User: The target is a four helix bundle protein from Croceivirga radicis, or possibly one domain of it, and the binder is a nanobody.

Target sequence: MSSQAYSNLPVYQKSLALKDLSAAVAHYFAKDYSNYKLSRTASLRDVIANSLITDTSLIIASIENASNATCSASRARNASQINIIIRNLLSYCNGLEKDGVKEREYLNLLRFELKAFRKSFKVWRKSILK

Starting nanobody: QVQLVESGGGLVQAGGSLRLSCAASGFTISNNIMWWYRQAPGKEREWVAAISSKGGTTWYADSVKGRFTISRDNAKNTVYLQMNSLKPEDTAVYYCNVKIRSGGRPPGDYWGQGTQVTVSA

Structure prediction before any mutation:
């Protein structure tokens, strides 16, 4: 899949940074979060780690879909999905913290990056929903 | 075994620059977030900067943003902290850090011995 005009959008570049950081968080805190292992027996951290990966990938796909959409309804659906995912990602940070994660630096970076992403998302959402 | 060795510290006048190095051994930095911290006398250790495993994203504490630049050279297994426009408030011991998960064991938190940076007025 080739890069498109959306690849230069600040919101898109922030989504890539968010995914990269989410992968680092997942690898650091979880024992095994592959889909194969999750279908057997999984800890809360393994479930959250998998969710960090899948949800940040879905953000990227949603930006791509909204950018390629031909109607306002499709753009609105993708923007609404991203908004839901932002709330989910915050919940995952809270879940890891409640589960007794002591390395707060990863959570602090993730929350910081999520805040920066949300700021870019709000600007971009206005541009696509007019 | 995981080892981190910082170097490049010293005495410098305010407004000056220093470049710190962190040489890593016993693991490859190419797959790890690398961190810089500092600790001033009588204060808690504070975070300064971090760089993503791929090097595409860097993060900085507000107190150093715009003045410090973290970078990595994976071929040399080394992380750098370029410190410009130094202030007396930057005086501290600077530490390199990595947090590694090994196998099914709890994650390891590894620190160097630190390098002293002293900024005179």
């Amino acid at each position: 899949m080739s890069s498109q005009a959306y690849s230069n959008l600040p919101v898109y570049q922030k989504s890539l940074a968010l995914k990269d950081l989410s992968a680092a968080v997942a690898h650091y805190f979880a024992k095994d979060y592959s889909n194969y292992k999750l279908s057997r027996t999984a800890s809360l951290r393994d479930v959250i780690a998998n969710s960090l990966i899948t949800d940040t990938s879905l953000i990227i796909a949603s930006i791509e879909n909204a950018s390629n959409a031909t109607c306002s309804a499709s753009r609105a659906r993708n923007a609404s999905q991203i908004n839901i995912i932002i709330r989910n990602l915050l919940s995952y940070c809270n879940g890891l913290e409640k589960d007794g994660v002591k390395e707060r630096e990863y959570l602090n970076l993730l929350r910081f990056e999520l805040k920066a992403f949300r700021k870019s998302f709000k600007v971009w959402r206005k541009s696509i929903l007019k | 075994q995981v080892q981190l060795v910082e170097s490049g510290g010293g005495l410098v006048q305010a407004g000056g620059s220093l470049r710190l190095s962190c040489a890593a051994s016993g693991f490859t930095i190419s797959n790890n977030i690398m961190w810089w911290y500092r600790q001033a006398p009588g204060k808690e250790r504070e975070w300064v900067a971090a760089i993503s495993s791929k090097g595409g994203t860097t993060w900085y504490a507000d107190s150093v943003k715009g003045r410090f630049t973290i970078s990595r050279d994976n071929a040399k297994n080394t992380v750098y902290l370029q410190m410009n426009s130094l202030k007396p408030e930057d005086t501290a011991v600077y530490y390199c850090n990595v947090k590694i998960r090994s196998g099914g064991r709890p994650p390891g938190d590894y620190w160097g011995q630190g390098t002293q940076v002293t900024v005179s007025a």

Where do they meet?

Model: The site is mostly helical, spanning target residues around A17 to Y28 and E105 to E113. Binder W35, W47 and W59 surround target L109, binder Y37 hydrogen-bonds to target E105, and CDR3 lies against target Y28. Numbering is sequential along each chain, not an antibody scheme. All structures and outcomes here are computed, not measured.

User: What does the binder swap G55L do in CDR2?

Model: Predicted affinity is far higher, making this the best design so far. Glycine has no lasting contact, whereas leucine packs against target L16 and D20 and hydrogen-bonds to D20 through its backbone. Binder S53 and K54 also bond to that aspartate, and binder K99 gains a salt bridge with target E105. The added nonpolar bulk probably seats the loop on the helix.

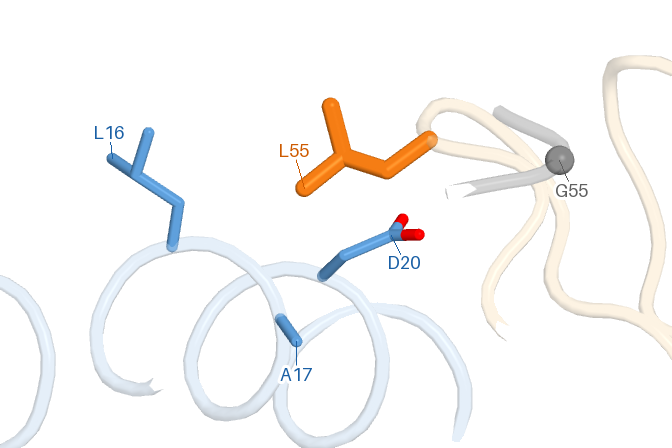
G55L by target L16, A17 and D20, with the old binder laid onto the new pose, the old side chain gray, the new orange and target residues blue. Here and below, any dashes link polar atoms that lie close in one sampled model; a bond that most other predictions lack is treated as absent in the text.

User: With G55L kept, what about R101Y in CDR3?

Model: The modelled interaction gets much weaker. Arginine hydrogen-bonds to the backbone of target H27, Y28 and A30, while the tyrosine variant has no reliable pose. A rigid ring may fit poorly against this stretch of backbone.

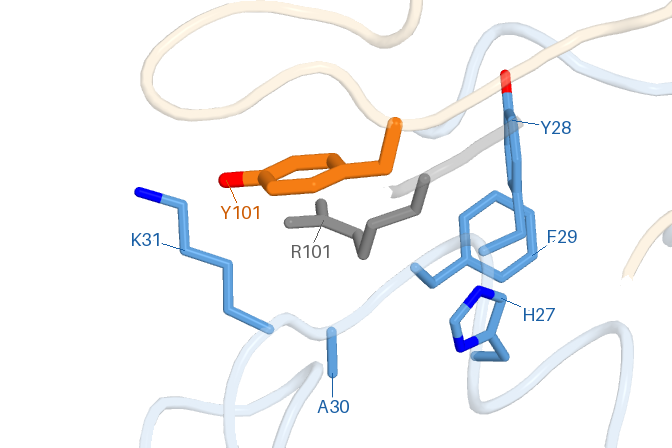
R101Y beside target H27 through K31.

User: And W35K in CDR1?

Model: It scores below the G55L design. Tryptophan rests on target E105, Y106 and L109, but lysine only grazes the first two. Binder R101 also loses contacts with target A30 and K31. A possible charge pairing with the glutamate apparently cannot replace a broad aromatic surface.

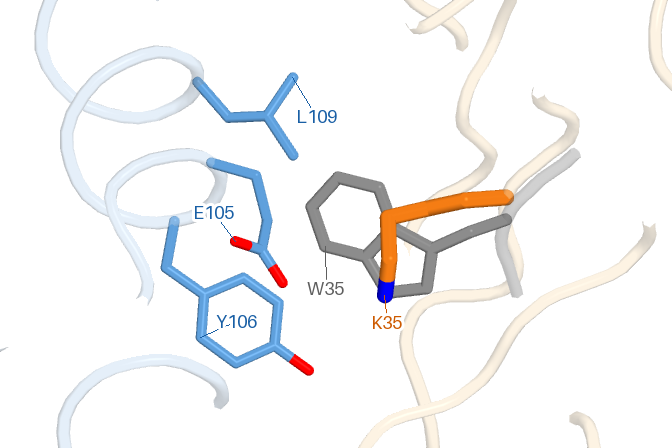
W35K with target E105, Y106 and L109.

User: How does T57M fare in CDR2?

Model: Predicted affinity is lower. Both side chains lie against target A17, so the longer methionine finds no new partner, and binder W47 loses its packing on target L109. These contacts do not clearly explain the drop.

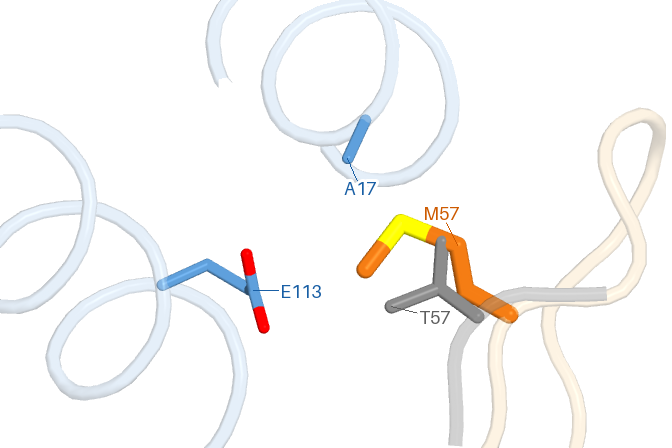
T57M with target A17 and E113.

User: What about S52R, in the same loop?

Model: It scores far above the G55L design and becomes the best design so far. Serine simply hydrogen-bonds to target D20. Arginine forms a salt bridge with it, bonds to its backbone and packs against both it and target A24. Binder I33 now reaches target L109, although binder W47 leaves it and binder S53 and K54 give up their bonds to target D20. A long, positive side chain seems well matched to this acidic spot.

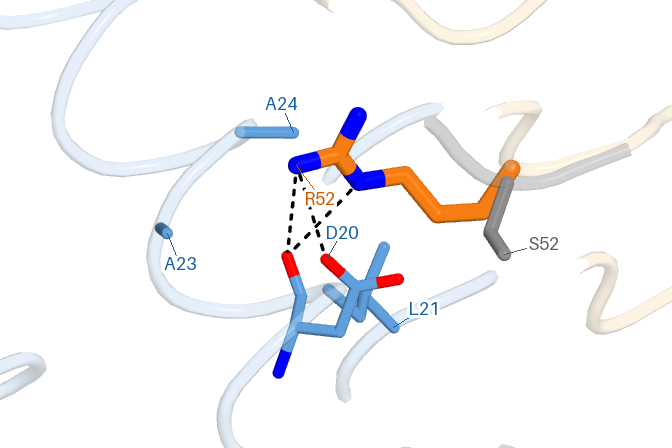
S52R with target D20, L21, A23 and A24.

User: Starting from S52R+G55L, what does R52L do?

Model: The modelled interaction gets weaker. Leucine packs against target D20 and L21 but can form neither the salt bridge nor the hydrogen bond. Packing alone seems to supply only part of what arginine offers.

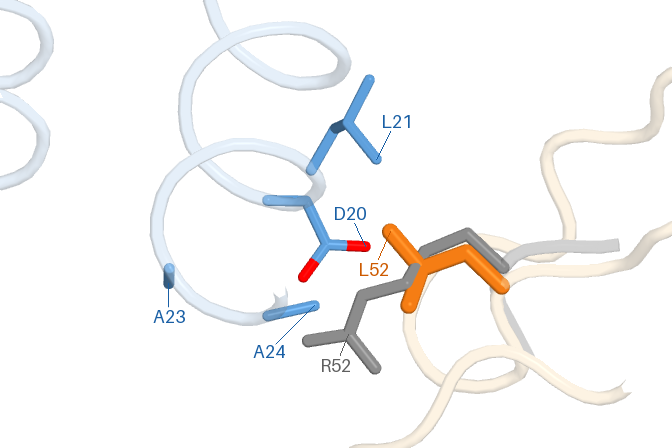
R52L with target D20, L21, A23 and A24.

User: And I33K in CDR1?

Model: Predicted affinity is much lower. Isoleucine nestles among target A24, Y106 and L109, and with lysine no dependable pose emerges. Burying a charge in that largely nonpolar patch is the likely cost.

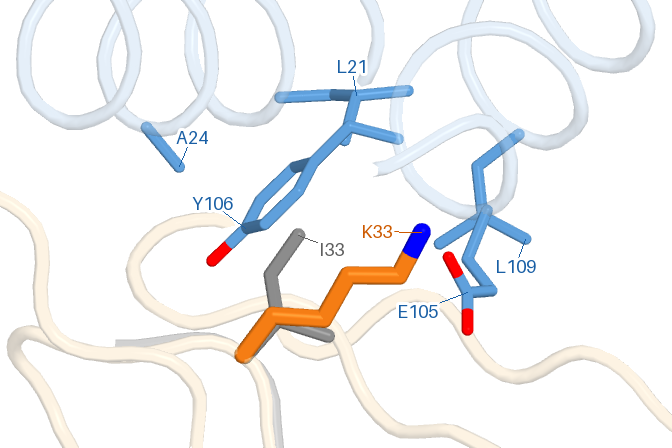
I33K, laid onto the earlier design's pose, with target L21, A24, E105, Y106 and L109.

User: What happens with G104D in CDR3?

Model: It scores about level with S52R+G55L and is not carried forward. Aspartate touches target K31, where glycine has no regular partner. Despite the opposite charges, no salt bridge appears, and the contact seems to add little.

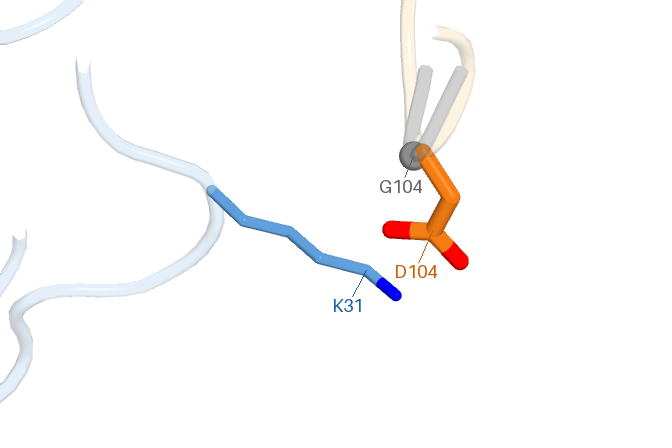
G104D beside target K31.

User: How about R52N?

Model: This variant falls far below the best design so far. Asparagine keeps a hydrogen bond to target D20 but loses arginine's salt bridge and packing. Binder L55 also loses its backbone bond to that aspartate. As with the original serine, a short, neutral side chain probably lacks the reach and charge that suit this position.

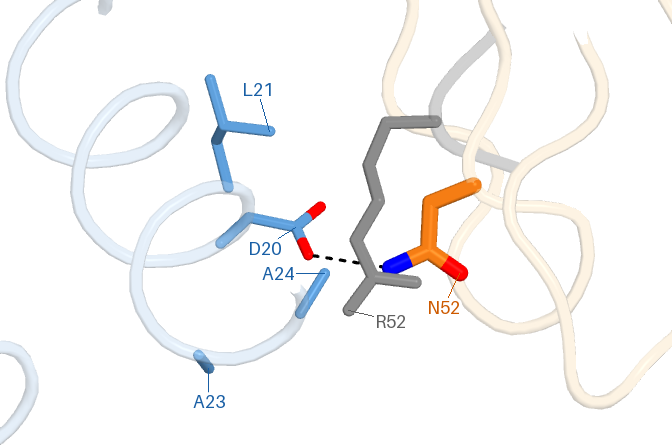
R52N with target D20, L21, A23 and A24.

User: And L55N?

Model: The modelled interaction gets far weaker. Asparagine hydrogen-bonds to target D20 but gives up leucine's packing there and on target L16. Binder I33 and R52 both lose contact with target A24, which suggests that leucine helps hold its neighbours in place.

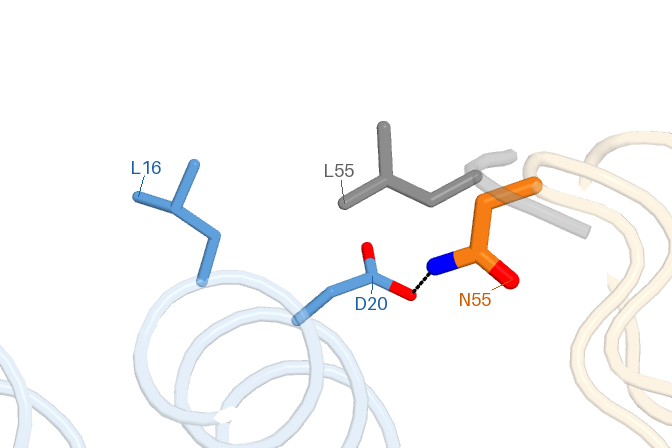
L55N with target L16 and D20.

User: What does R52L+I100E give?

Model: Predicted affinity is far lower. Leucine again trades the bonds to target D20 for packing alone. In CDR3, isoleucine just brushes target Y28, glutamate has no consistent contact, and binder R101 loses its bond to the backbone of target F29. R52L alone costs less, so I100E probably adds to the loss.

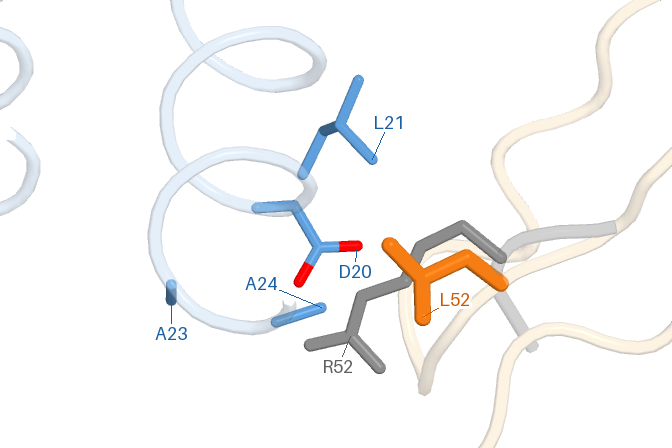
The R52L swap of this pair, with target D20, L21, A23 and A24.

User: And L55A+K99H, spanning CDR2 and CDR3?

Model: The pair scores well below S52R+G55L, by a wide margin. No trustworthy pose remains to show what replaces leucine's contacts with target L16 and D20, or lysine's with target Y28 and Y106. Alanine has less packing surface and histidine less reach and charge, but their effects cannot be separated.

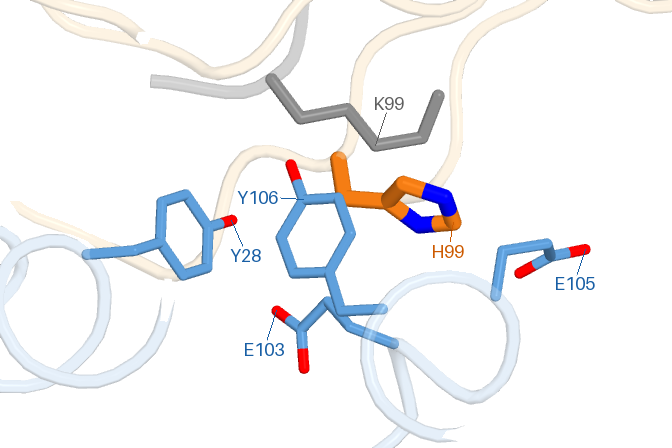
The K99H swap of this pair, with target Y28, E103, E105 and Y106.

User: What about L55S+R101K?

Model: The modelled interaction is much weaker. Serine hardly reaches target D20 and leaves target L16 altogether. Lysine packs on target H27 and bonds to its backbone, replacing arginine's bonds to target Y28, F29 and A30. Binder Y37 also loses its bond to target E105. Either swap could be responsible, though the result fits a preference for nonpolar bulk at binder position 55.

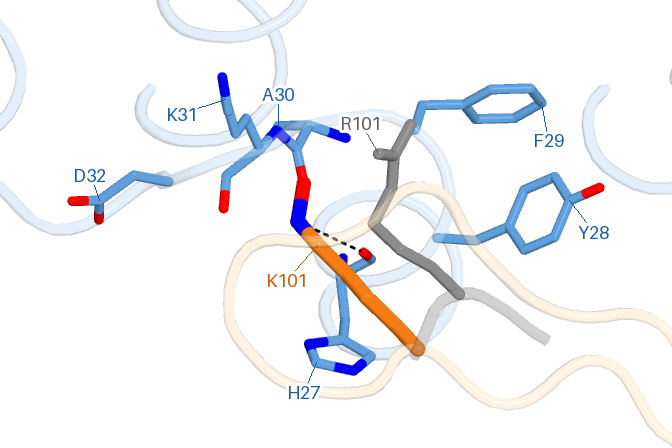
The R101K swap of this pair, with target H27 through D32.

User: What does R101Y do now that S52R is present?

Model: Predicted affinity is again far lower. This time tyrosine has a pose, resting on target Y28, but arginine's hydrogen bonds to the target backbone are all gone. Ring packing apparently does not make up for losing every such bond.

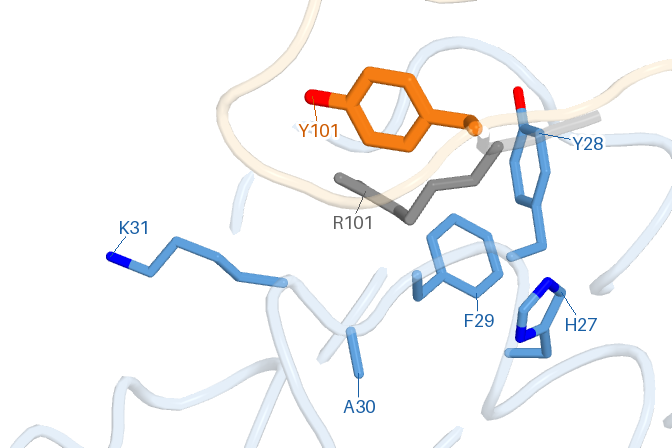
R101Y in the S52R+G55L design, beside target H27 through K31.

User: And I100L+R101S?

Model: This variant scores above S52R+G55L and is the new best design so far. Leucine, like isoleucine, only skims target Y28. Serine packs on that tyrosine and keeps the hydrogen bond to its backbone, though not those to target F29 and A30. Binder P107 leaves target Y28, while binder K99 trades its backbone bond to target Y106 for packing on target E103 and E105 and a salt bridge with E105. CDR3 seems to settle differently, but this comparison cannot credit either swap alone.

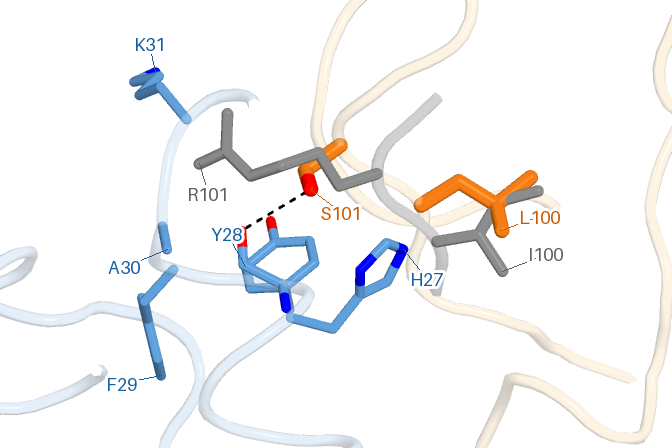
I100L+R101S beside target H27 through K31.

User: What if L100I restores the isoleucine, keeping S101?

Model: The modelled interaction gets weaker, so leucine stays. Its faint contact with target Y28 disappears, binder K99 loses the salt bridge with target E105, and binder G108 loses a backbone bond to target Y28. The earlier contacts of binder K99 with target Y106 and binder P107 with target Y28 return. Leucine therefore contributes alongside S101, probably by shaping the loop, since isoleucine branches closer to the backbone.

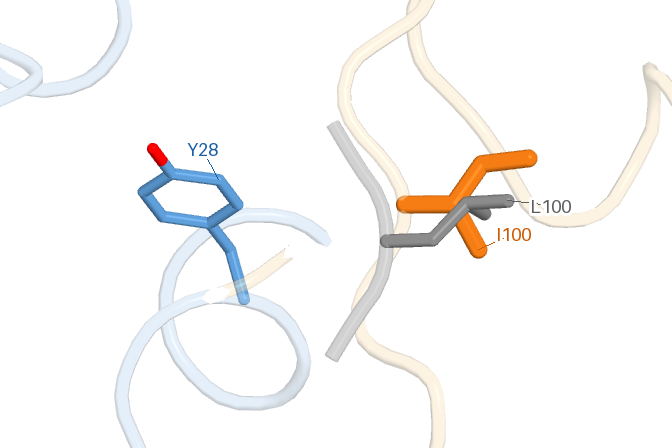
L100I beside target Y28.

User: Which design is best overall?

Model: S52R+G55L+I100L+R101S, with a confidently modelled interface and far higher predicted affinity than the start.

Final nanobody: QVQLVESGGGLVQAGGSLRLSCAASGFTISNNIMWWYRQAPGKEREWVAAIRSKLGTTWYADSVKGRFTISRDNAKNTVYLQMNSLKPEDTAVYYCNVKLSSGGRPPGDYWGQGTQVTVSA

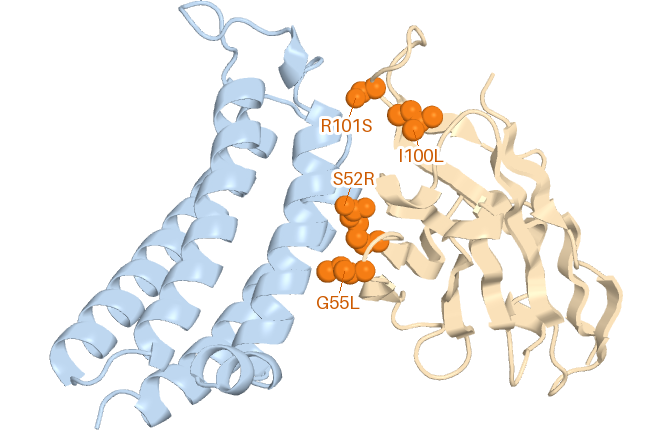
The whole final complex, with the target pale blue, the binder pale orange and side chains that differ from the start as orange spheres.

User: What does this target want from a binder?

Model: The predictions favor a nonpolar core, with binder I33 and W35 covering target Y106 and L109. Binder W59 packs on target L21, L109 and F112 and hydrogen-bonds to target E113, while binder Y37 bonds to target E105, though neither is tested by a swap. Around target D20, they favor a long, positive arginine at binder position 52 and a bulky, nonpolar leucine at 55. In CDR3, they favor leucine at 100 together with serine at 101, which bonds to the backbone of target Y28 while binder K99 pairs with target E105.

On the binder, the predictions argue against lysine at 33 or 35, shorter neutral side chains at 52, small or polar ones at 55, methionine at 57, tyrosine at 101 and probably glutamate at 100.